Binder design against a LysR family transcriptional regulator

The target was a LysR family transcriptional regulator from Gammaproteobacteria.

Target sequence: TFESAARLGSFKAAAEEMNVTPTAVSHQIRSLEDWLGAPLFERLGRGVRLSEGGERLQHSMHGALLEISRGVEALRPVQHADSL

Starting binder sequence: HEEEEEEEEEEEIRLLVAALKLLVEPFARRVRRRNKRRSLEVEITFDPETGTLTIIVRKNGRIKLRLRINLKKRKNPEEVLFLAFLMVAGALPN

Here is the predicted structure of the unmutated complex.
């Protein structure tokens, strides 16, 4: 496996994991890119990879998920937190 | 050893899903306020027994996006959650 798998090194592989086609993924991503005004992916000969903006977004989302997860974990004493 | 590792991975996945819900919910709520109140719904559900994450985006009662992801059978759930987030974000503005 490829070390930057966490960065979606294979767009097709990620689409398969969600049980969607690459075409469906491309459609929704293109819609988001249009809204943002910037590309998130770049085409390669046989697939895609994250653009520089896409890598920044992935990095930001990774950090956000970790920070929120840590915040949730900090509210739970050890386990068995009943707060929902 | 295997049972303990599975329990840790399940808890980590639950925390990641909770984080995803918290990340998406304010955005979806803001979009609903800009649009007419019943034009957009985002439903995120997670079944911890099966490990299945389901995300449904409905516009005007019609399903625009449906994702089903089994997070227990993934090596890198963060990758698929990132792509799921992008799919949802792409579906909301339209």
């Amino acid at each position: 496996t490829f070390e930057s798998a966490a960065r979606l090194g294979s767009f097709k592989a990620a689409a398969e994991e969600m049980n969607v086609t690459p075409t469906a993924v491309s459609h929704q991503i293109r819609s988001l890119e249009d809204w943002l005004g910037a590309p998130l992916f770049e085409r390669l000969g046989r697939g895609v990879r994250l653009s520089e903006g896409g890598e920044r977004l992935q990095h930001s989302m990774h950090g956000a998920l970790l920070e929120i997860s840590r915040g949730v974990e900090a509210l739970r004493p050890v386990q068995h937190a009943d707060s929902l | 050893h295997e049972e303990e590792e599975e329990e840790e991975e399940e808890e980590e996945i639950r925390l990641l899903v909770a984080a995803l819900k918290l990340l998406v919910e304010p955005f979806a709520r803001r979009v609903r306020r800009r649009n007419k109140r019943r034009s957009l719904e985002v439903e995120i559900t997670f079944d911890p027994e099966t490990g299945t994450l389901t995300i449904i985006v409905r516009k005007n009662g019609r399903i625009k996006l449906r994702l089903r992801i089994n997070l227990k059978k993934r090596k890198n759930p963060e990758e698929v959650l990132f792509l799921a987030f992008l799919m949802v974000a792409g579906a909301l503005p339209n």

All structures and binding outcomes described here were predicted by computation, and none was measured experimentally.

Candidate 1. The edit was Leu67 to Tyr in the binder's third strand, where leucine rested against target Met18. Computed binding went down, and the starting design was kept. The complex could not be modelled reliably with tyrosine, so there were no new contacts to interpret. The larger, more polar ring may have fitted poorly beside the methionine.

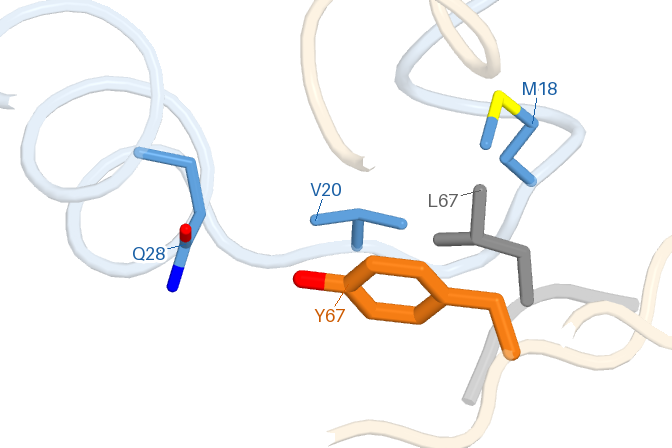
Binder Leu67 to Tyr, with the old side chain in gray, the new one in orange and target Met18, Val20 and Gln28 in blue. Only one of the repeated predictions is pictured each time, with dashes for its possible hydrogen bonds; the discussion ignores those that don't recur across predictions.

Candidate 2. In the binder's second helix, Leu83 to Met replaced a side chain that touched target Ala14, Met18 and Val25. The edit was predicted to stabilize the complex and was carried forward. Methionine kept target Met18 and traded the other contacts for Phe41. Its longer, flexible chain probably reached that aromatic ring more easily than branched leucine could.

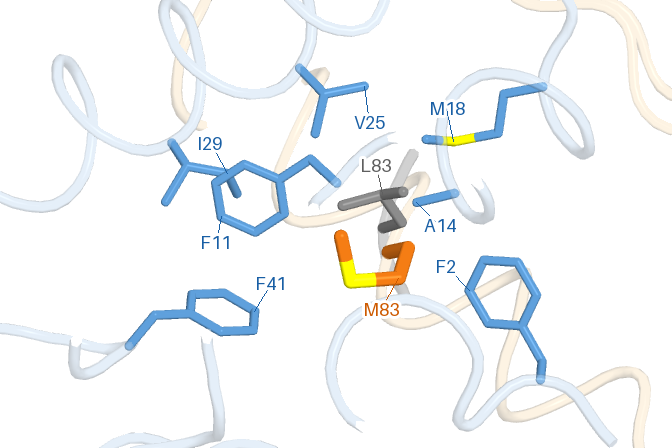
Binder Leu83 to Met among target Ala14, Met18, Val25 and Phe41.

Candidate 3. Leu23 to Ile altered a residue in the binder's first helix that lay against target Met61. Predicted affinity stayed level with the best design so far, and leucine was retained. Isoleucine touched target Ala64, Leu65 and Ile68 as well as Met61, but this wider hydrophobic contact brought no evident benefit.

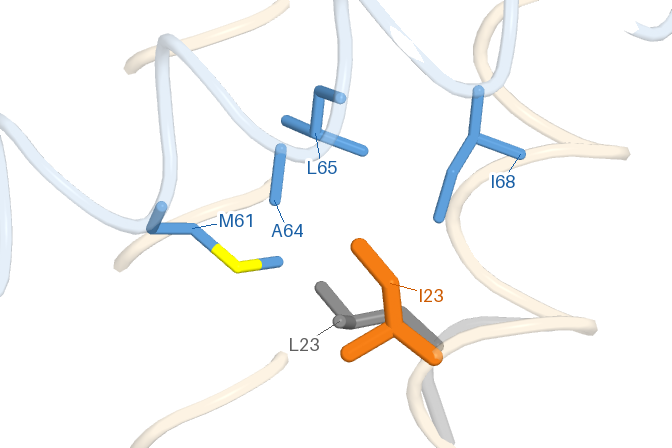
Binder Leu23 to Ile beside target Met61, Ala64, Leu65 and Ile68.

Candidate 4. The edit Glu11 to Ile, in the binder's first helix, replaced the salt-bridge partner of target Arg76. Computed binding hardly moved, so glutamate stayed. Isoleucine lay against the arginine instead. Either this packing made up for the charge pair, or the pair had contributed little.

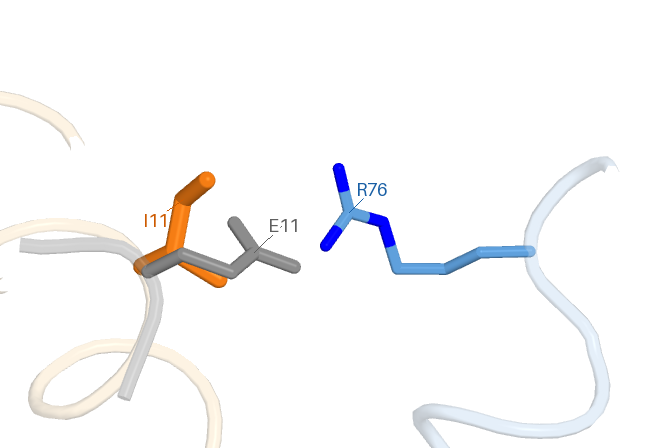
Binder Glu11 to Ile next to target Arg76.

Candidate 5. At the end of the binder's second helix, Pro93 to Val changed a residue in contact with target Trp35. Predicted affinity increased, and Val93 joined Met83 in the best design so far. Valine still met the tryptophan. Nearby, binder Asn94 and the backbone of binder Gly90 lost their hydrogen bonds to target Ser31, with Asn94 now simply resting against it. These contacts did not explain the gain, though removing proline's rigid ring may have let the helix end settle more comfortably.

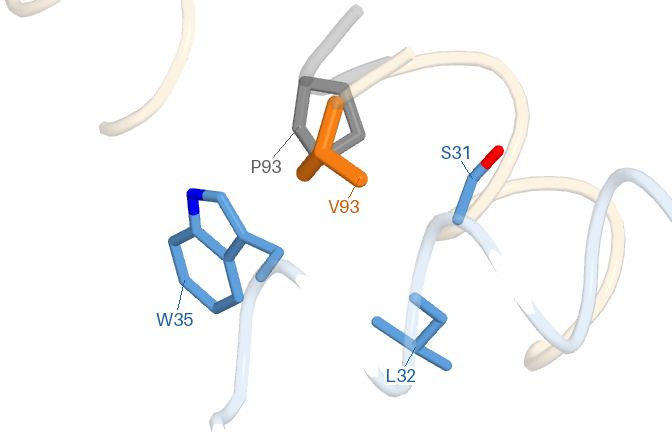
Binder Pro93 to Val with target Ser31, Leu32 and Trp35.

Candidate 6. Leu15 to Asp put an acid into the binder's first helix, where leucine had touched target Val72 and Glu73. Computed binding went up, and the edit was kept. Aspartate preserved those contacts, reached target Ser69 and formed a salt bridge with target Arg76. Binder Glu11 and Arg68 also gained packing against target Arg76 and Asn19, respectively. A polar partner for the arginine probably suited this largely polar patch better than leucine did, despite the nearby negative charge of target Glu73.

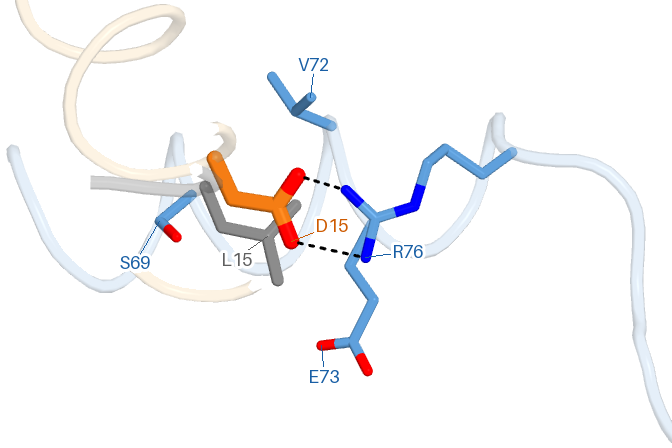
Binder Leu15 to Asp with target Ser69, Val72, Glu73 and Arg76.

Candidate 7. Leu23 to Ile was tried again, now in a binder carrying Met83, Val93 and Asp15, where the leucine touched target Met61 and Ile68. The predicted stability of the complex was essentially unchanged, and the edit was dropped. Isoleucine again spanned target Met61, Ala64, Leu65 and Ile68, suggesting that either isomer covered this hydrophobic surface adequately.

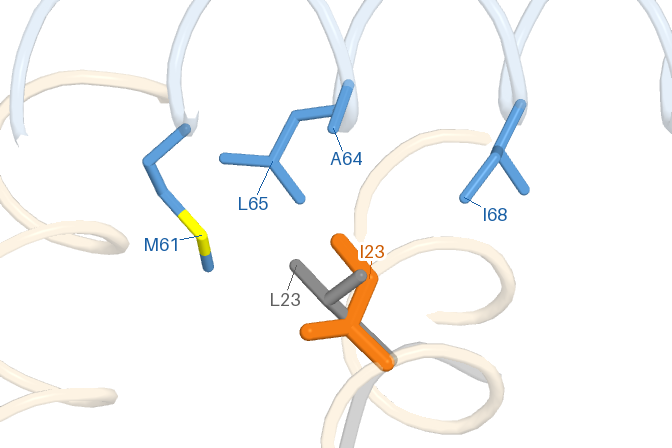
Binder Leu23 to Ile near target Met61, Ala64, Leu65 and Ile68.

Candidate 8. Arg68 to Ile fell in the binder's third strand. Arginine lay against target Asn19, while its backbone hydrogen-bonded to that residue and to the backbone of target Met18. Predicted affinity held steady, and arginine remained. Isoleucine gave up the packing but kept the hydrogen bonds, so the main chain seemed to matter more here than the side chain.

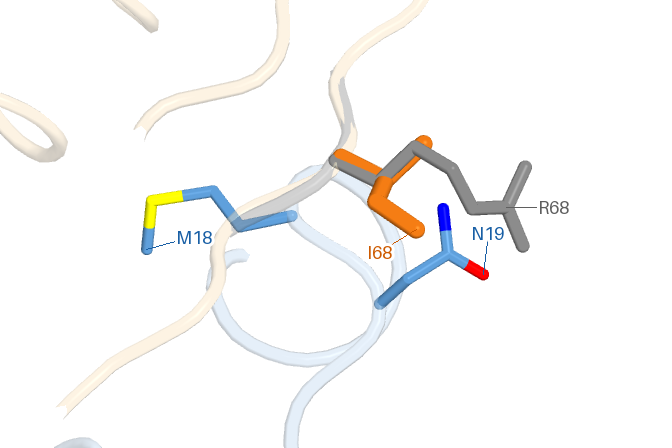
Binder Arg68 to Ile alongside target Met18 and Asn19.

Candidate 9. Glu11 to Arg reversed the charge of a binder residue that both packed and formed a salt bridge with target Arg76. There was little change in computed binding, and the edit was not adopted. The new arginine only grazed target Arg76, which suggested that this salt bridge was dispensable.

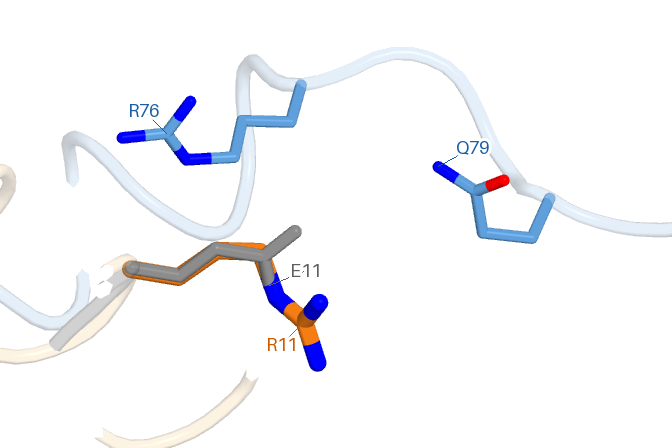
Binder Glu11 to Arg with target Arg76 and Gln79.

Candidate 10. Asn94 to Gln lengthened the binder's C-terminal side chain, which rested on target Ser31. The edit was predicted neither to stabilize nor to destabilize the complex, and was set aside. Glutamine hydrogen-bonded to target His27, Gln28 and Ser31 and packed against His27 and Ser31. At a chain end, such bonds may barely repay the cost of displacing water and ordering a flexible side chain.

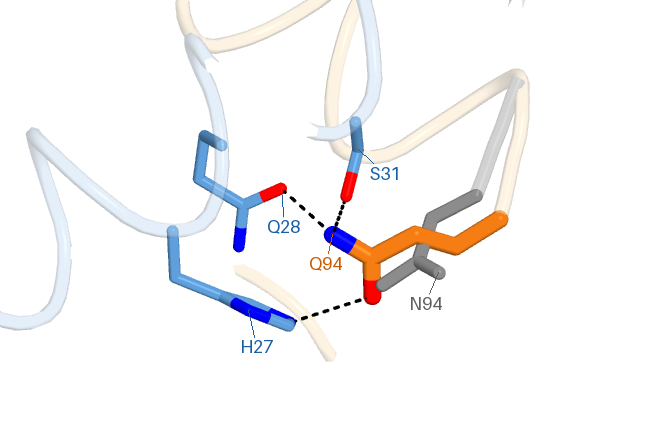
Binder Asn94 to Gln beside target His27, Gln28 and Ser31.

Candidate 11. Ala91 to Val enlarged a residue in the binder's second helix whose backbone hydrogen-bonded to target Gln28. Predicted affinity decreased, so alanine was kept. Valine preserved the bond and added packing against the glutamine, while binder Arg68 stopped packing against target Asn19. A side chain branched so close to the backbone may have crowded the site or suited the helix less well than alanine.

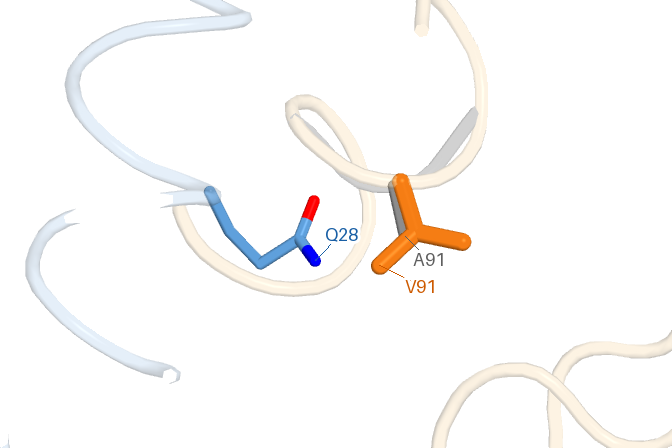
Binder Ala91 to Val next to target Gln28.

Candidate 12. With Glu11 to Tyr, an aromatic ring replaced the binder glutamate that lay against target Arg76 and paired with its charge. Computed binding was about the same, and glutamate again stayed. Tyrosine found no lasting contact with the target, and binder Arg68 lost its packing on target Asn19. Position 11 appeared to contribute little, whatever its chemistry.

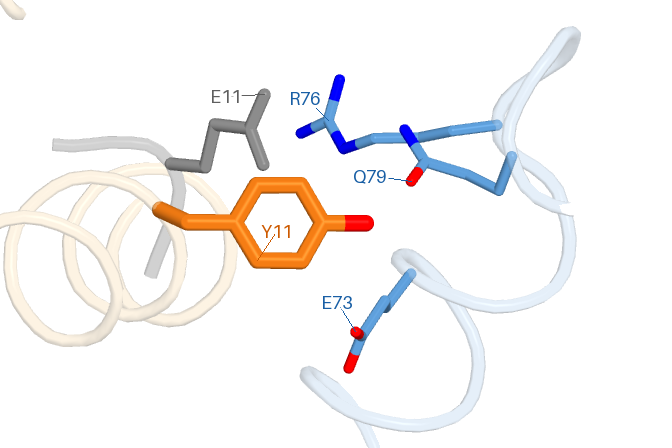
Binder Glu11 to Tyr with target Glu73, Arg76 and Gln79.

Candidate 13. Leu86 to Tyr changed a residue in the binder's second helix that sat among target Ile29, Leu32 and Phe41. The edit was predicted to destabilize the complex severely and was rejected. Tyrosine kept target Ile29 and Leu32 but left Phe41 for Leu57 and Met61. Binder Phe82 lost its own contacts with target Leu57 and Met61 and picked up His62. The ring was probably too large for leucine's niche and displaced its neighbor.

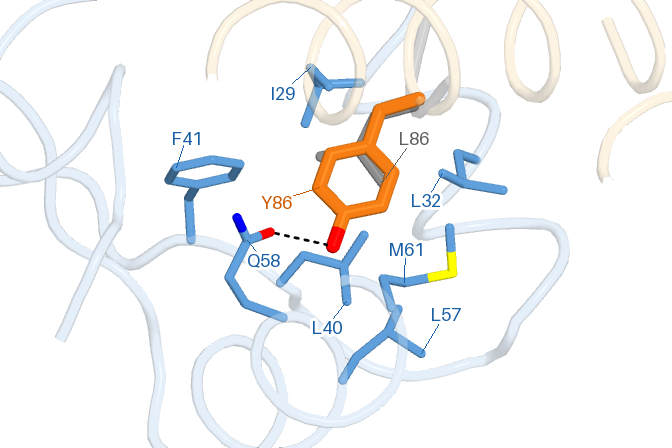
Binder Leu86 to Tyr among target Ile29, Leu32, Phe41, Leu57 and Met61.

Candidate 14. Glu79 to Ser shortened a residue in the binder's second helix that only brushed target Ser4. No clear shift in predicted affinity followed, and the edit was left out. Serine and binder Met83 both reached target Phe2, and binder Glu78 reached target Leu66, but these added contacts apparently counted for little.

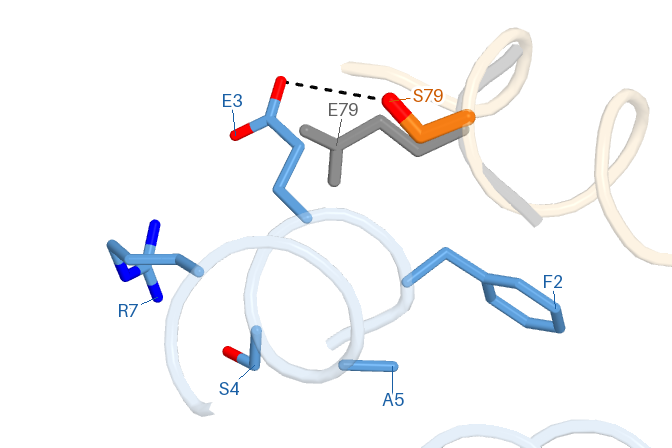
Binder Glu79 to Ser near target Phe2, Glu3, Ser4, Ala5 and Arg7.

Candidate 15. Asp15 to Asn neutralized the binder residue that touched target Ser69, Val72 and Glu73 and formed a salt bridge with Arg76. Computed binding roughly matched the best design so far, which kept aspartate. Asparagine hydrogen-bonded to target Arg76 and held Ser69 and Glu73 but not Val72, while binder Arg68 lost its packing on target Asn19. A neutral polar partner seemed sufficient, perhaps because relief from repulsion by target Glu73 offset the lost salt bridge.

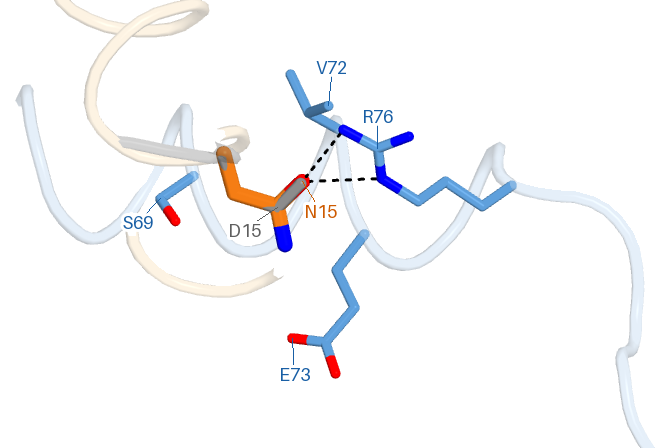
Binder Asp15 to Asn with target Ser69, Val72, Glu73 and Arg76.

Candidate 16. Leu67 to Val trimmed the binder strand residue that leaned on target Met18. Predicted affinity was little affected, and leucine was retained. Valine still reached the methionine. Together with the tyrosine result, this suggested that the site suited a compact aliphatic side chain, with some freedom in length.

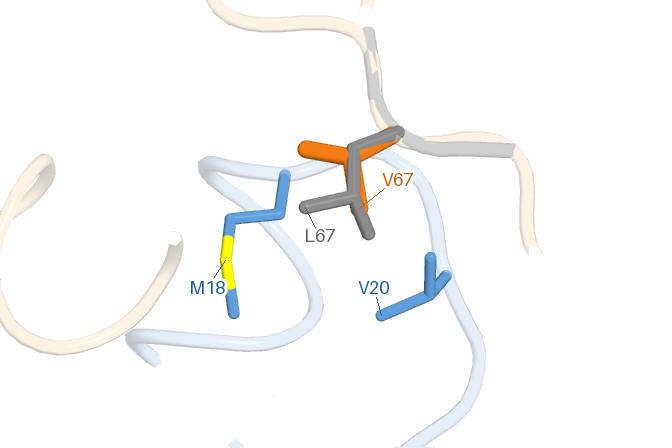
Binder Leu67 to Val beside target Met18 and Val20.

Candidate 17. Leu23 to Gln placed an amide where the binder's first helix met target Met61 and Ile68. Computed binding went down, and the edit was discarded. Glutamine held only target Met61. Binder Glu11 and Asp15 lost packing on target Arg76 and Glu73, respectively, while binder Arg30 gained target Trp35 and binder Glu78 gained target Leu65. Since isoleucine had been tolerated, the likely cause was a polar group on a hydrophobic surface, perhaps with a shift of the helix.

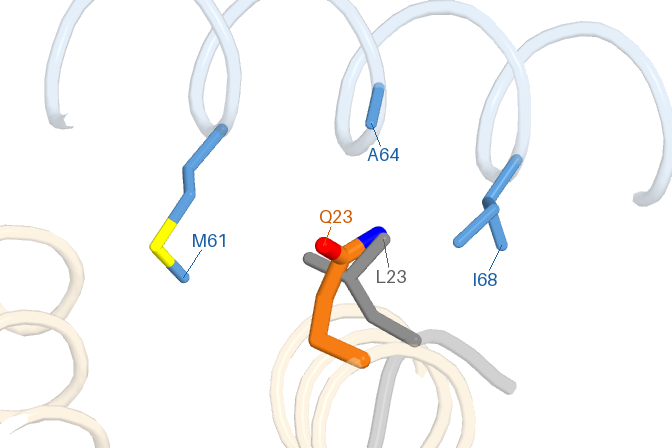
Binder Leu23 to Gln with target Met61, Ala64 and Ile68.

Candidate 18. Leu86 to Gln replaced the binder side chain lying against target Ile29, Leu32 and Phe41. Predicted affinity decreased sharply, and leucine stayed. Glutamine kept target Ile29 and Leu32, but neither it nor binder Met83 touched Phe41. Binder Phe82 also lost target Leu57, and binder Ala19 lost target Leu65. New contacts from binder Glu78 and Met83 to target Leu66 and Ala14 did not compensate. Burying an amide was probably costly and, like tyrosine, disturbed the surrounding hydrophobic cluster.

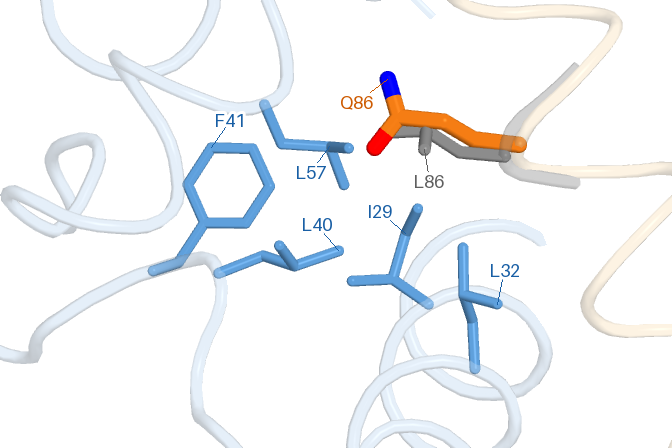
Binder Leu86 to Gln among target Ile29, Leu32, Leu40, Phe41 and Leu57.

Candidate 19. Ile69 to Val removed a methyl group from a residue in the binder's third strand that contacted target Met18. The complex was predicted to be about as stable as before, and the edit was not carried forward. Valine touched target Glu17 as well as Met18, so the extra methyl seemed unnecessary for covering the methionine.

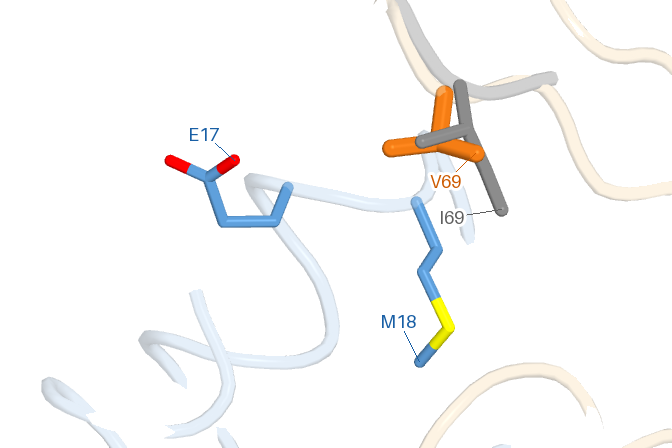
Binder Ile69 to Val next to target Glu17 and Met18.

The best design overall combined Leu83 to Met, Pro93 to Val and Leu15 to Asp. Its computed binding was far above that of the starting design, and its interface was modelled with confidence.

Final binder sequence: HEEEEEEEEEEEIRDLVAALKLLVEPFARRVRRRNKRRSLEVEITFDPETGTLTIIVRKNGRIKLRLRINLKKRKNPEEVLFMAFLMVAGALVN

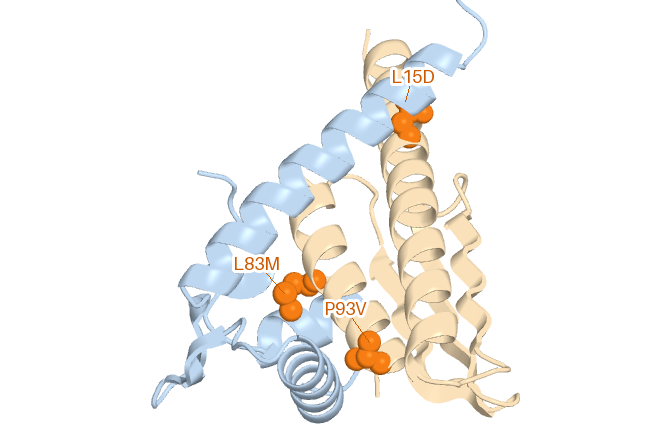
The whole final complex, with the target in pale blue, the binder in pale orange and the side chains that differ from the start as orange spheres.

The predictions favored a hydrophobic interface built around the binder's second helix. Binder Leu86, against target Ile29, Leu32 and Phe41, was the most sensitive position tested, accepting neither bulky tyrosine nor polar glutamine. Along that helix, the preferred residues were a flexible methionine at 83 reaching target Phe41, a small alanine at 91 beside target Gln28, and valine over proline at 93 against target Trp35. Binder Phe82, Phe85 and Met87 also lined this surface but were never edited.

On the flanks, the predictions favored aliphatic side chains: leucine or isoleucine at binder position 23 for target Met61 and Ile68, and leucine or valine at 67 with isoleucine or valine at 69 for target Met18. Binder position 15 did best with aspartate or asparagine, a short polar partner for target Arg76. Binder positions 11, 68, 79 and 94 tolerated the edits tried, and extra contacts alone did not ensure higher predicted affinity. The changes that the predictions disfavored were an amide at binder position 23 or 86 and added bulk at 67, 86 or 91.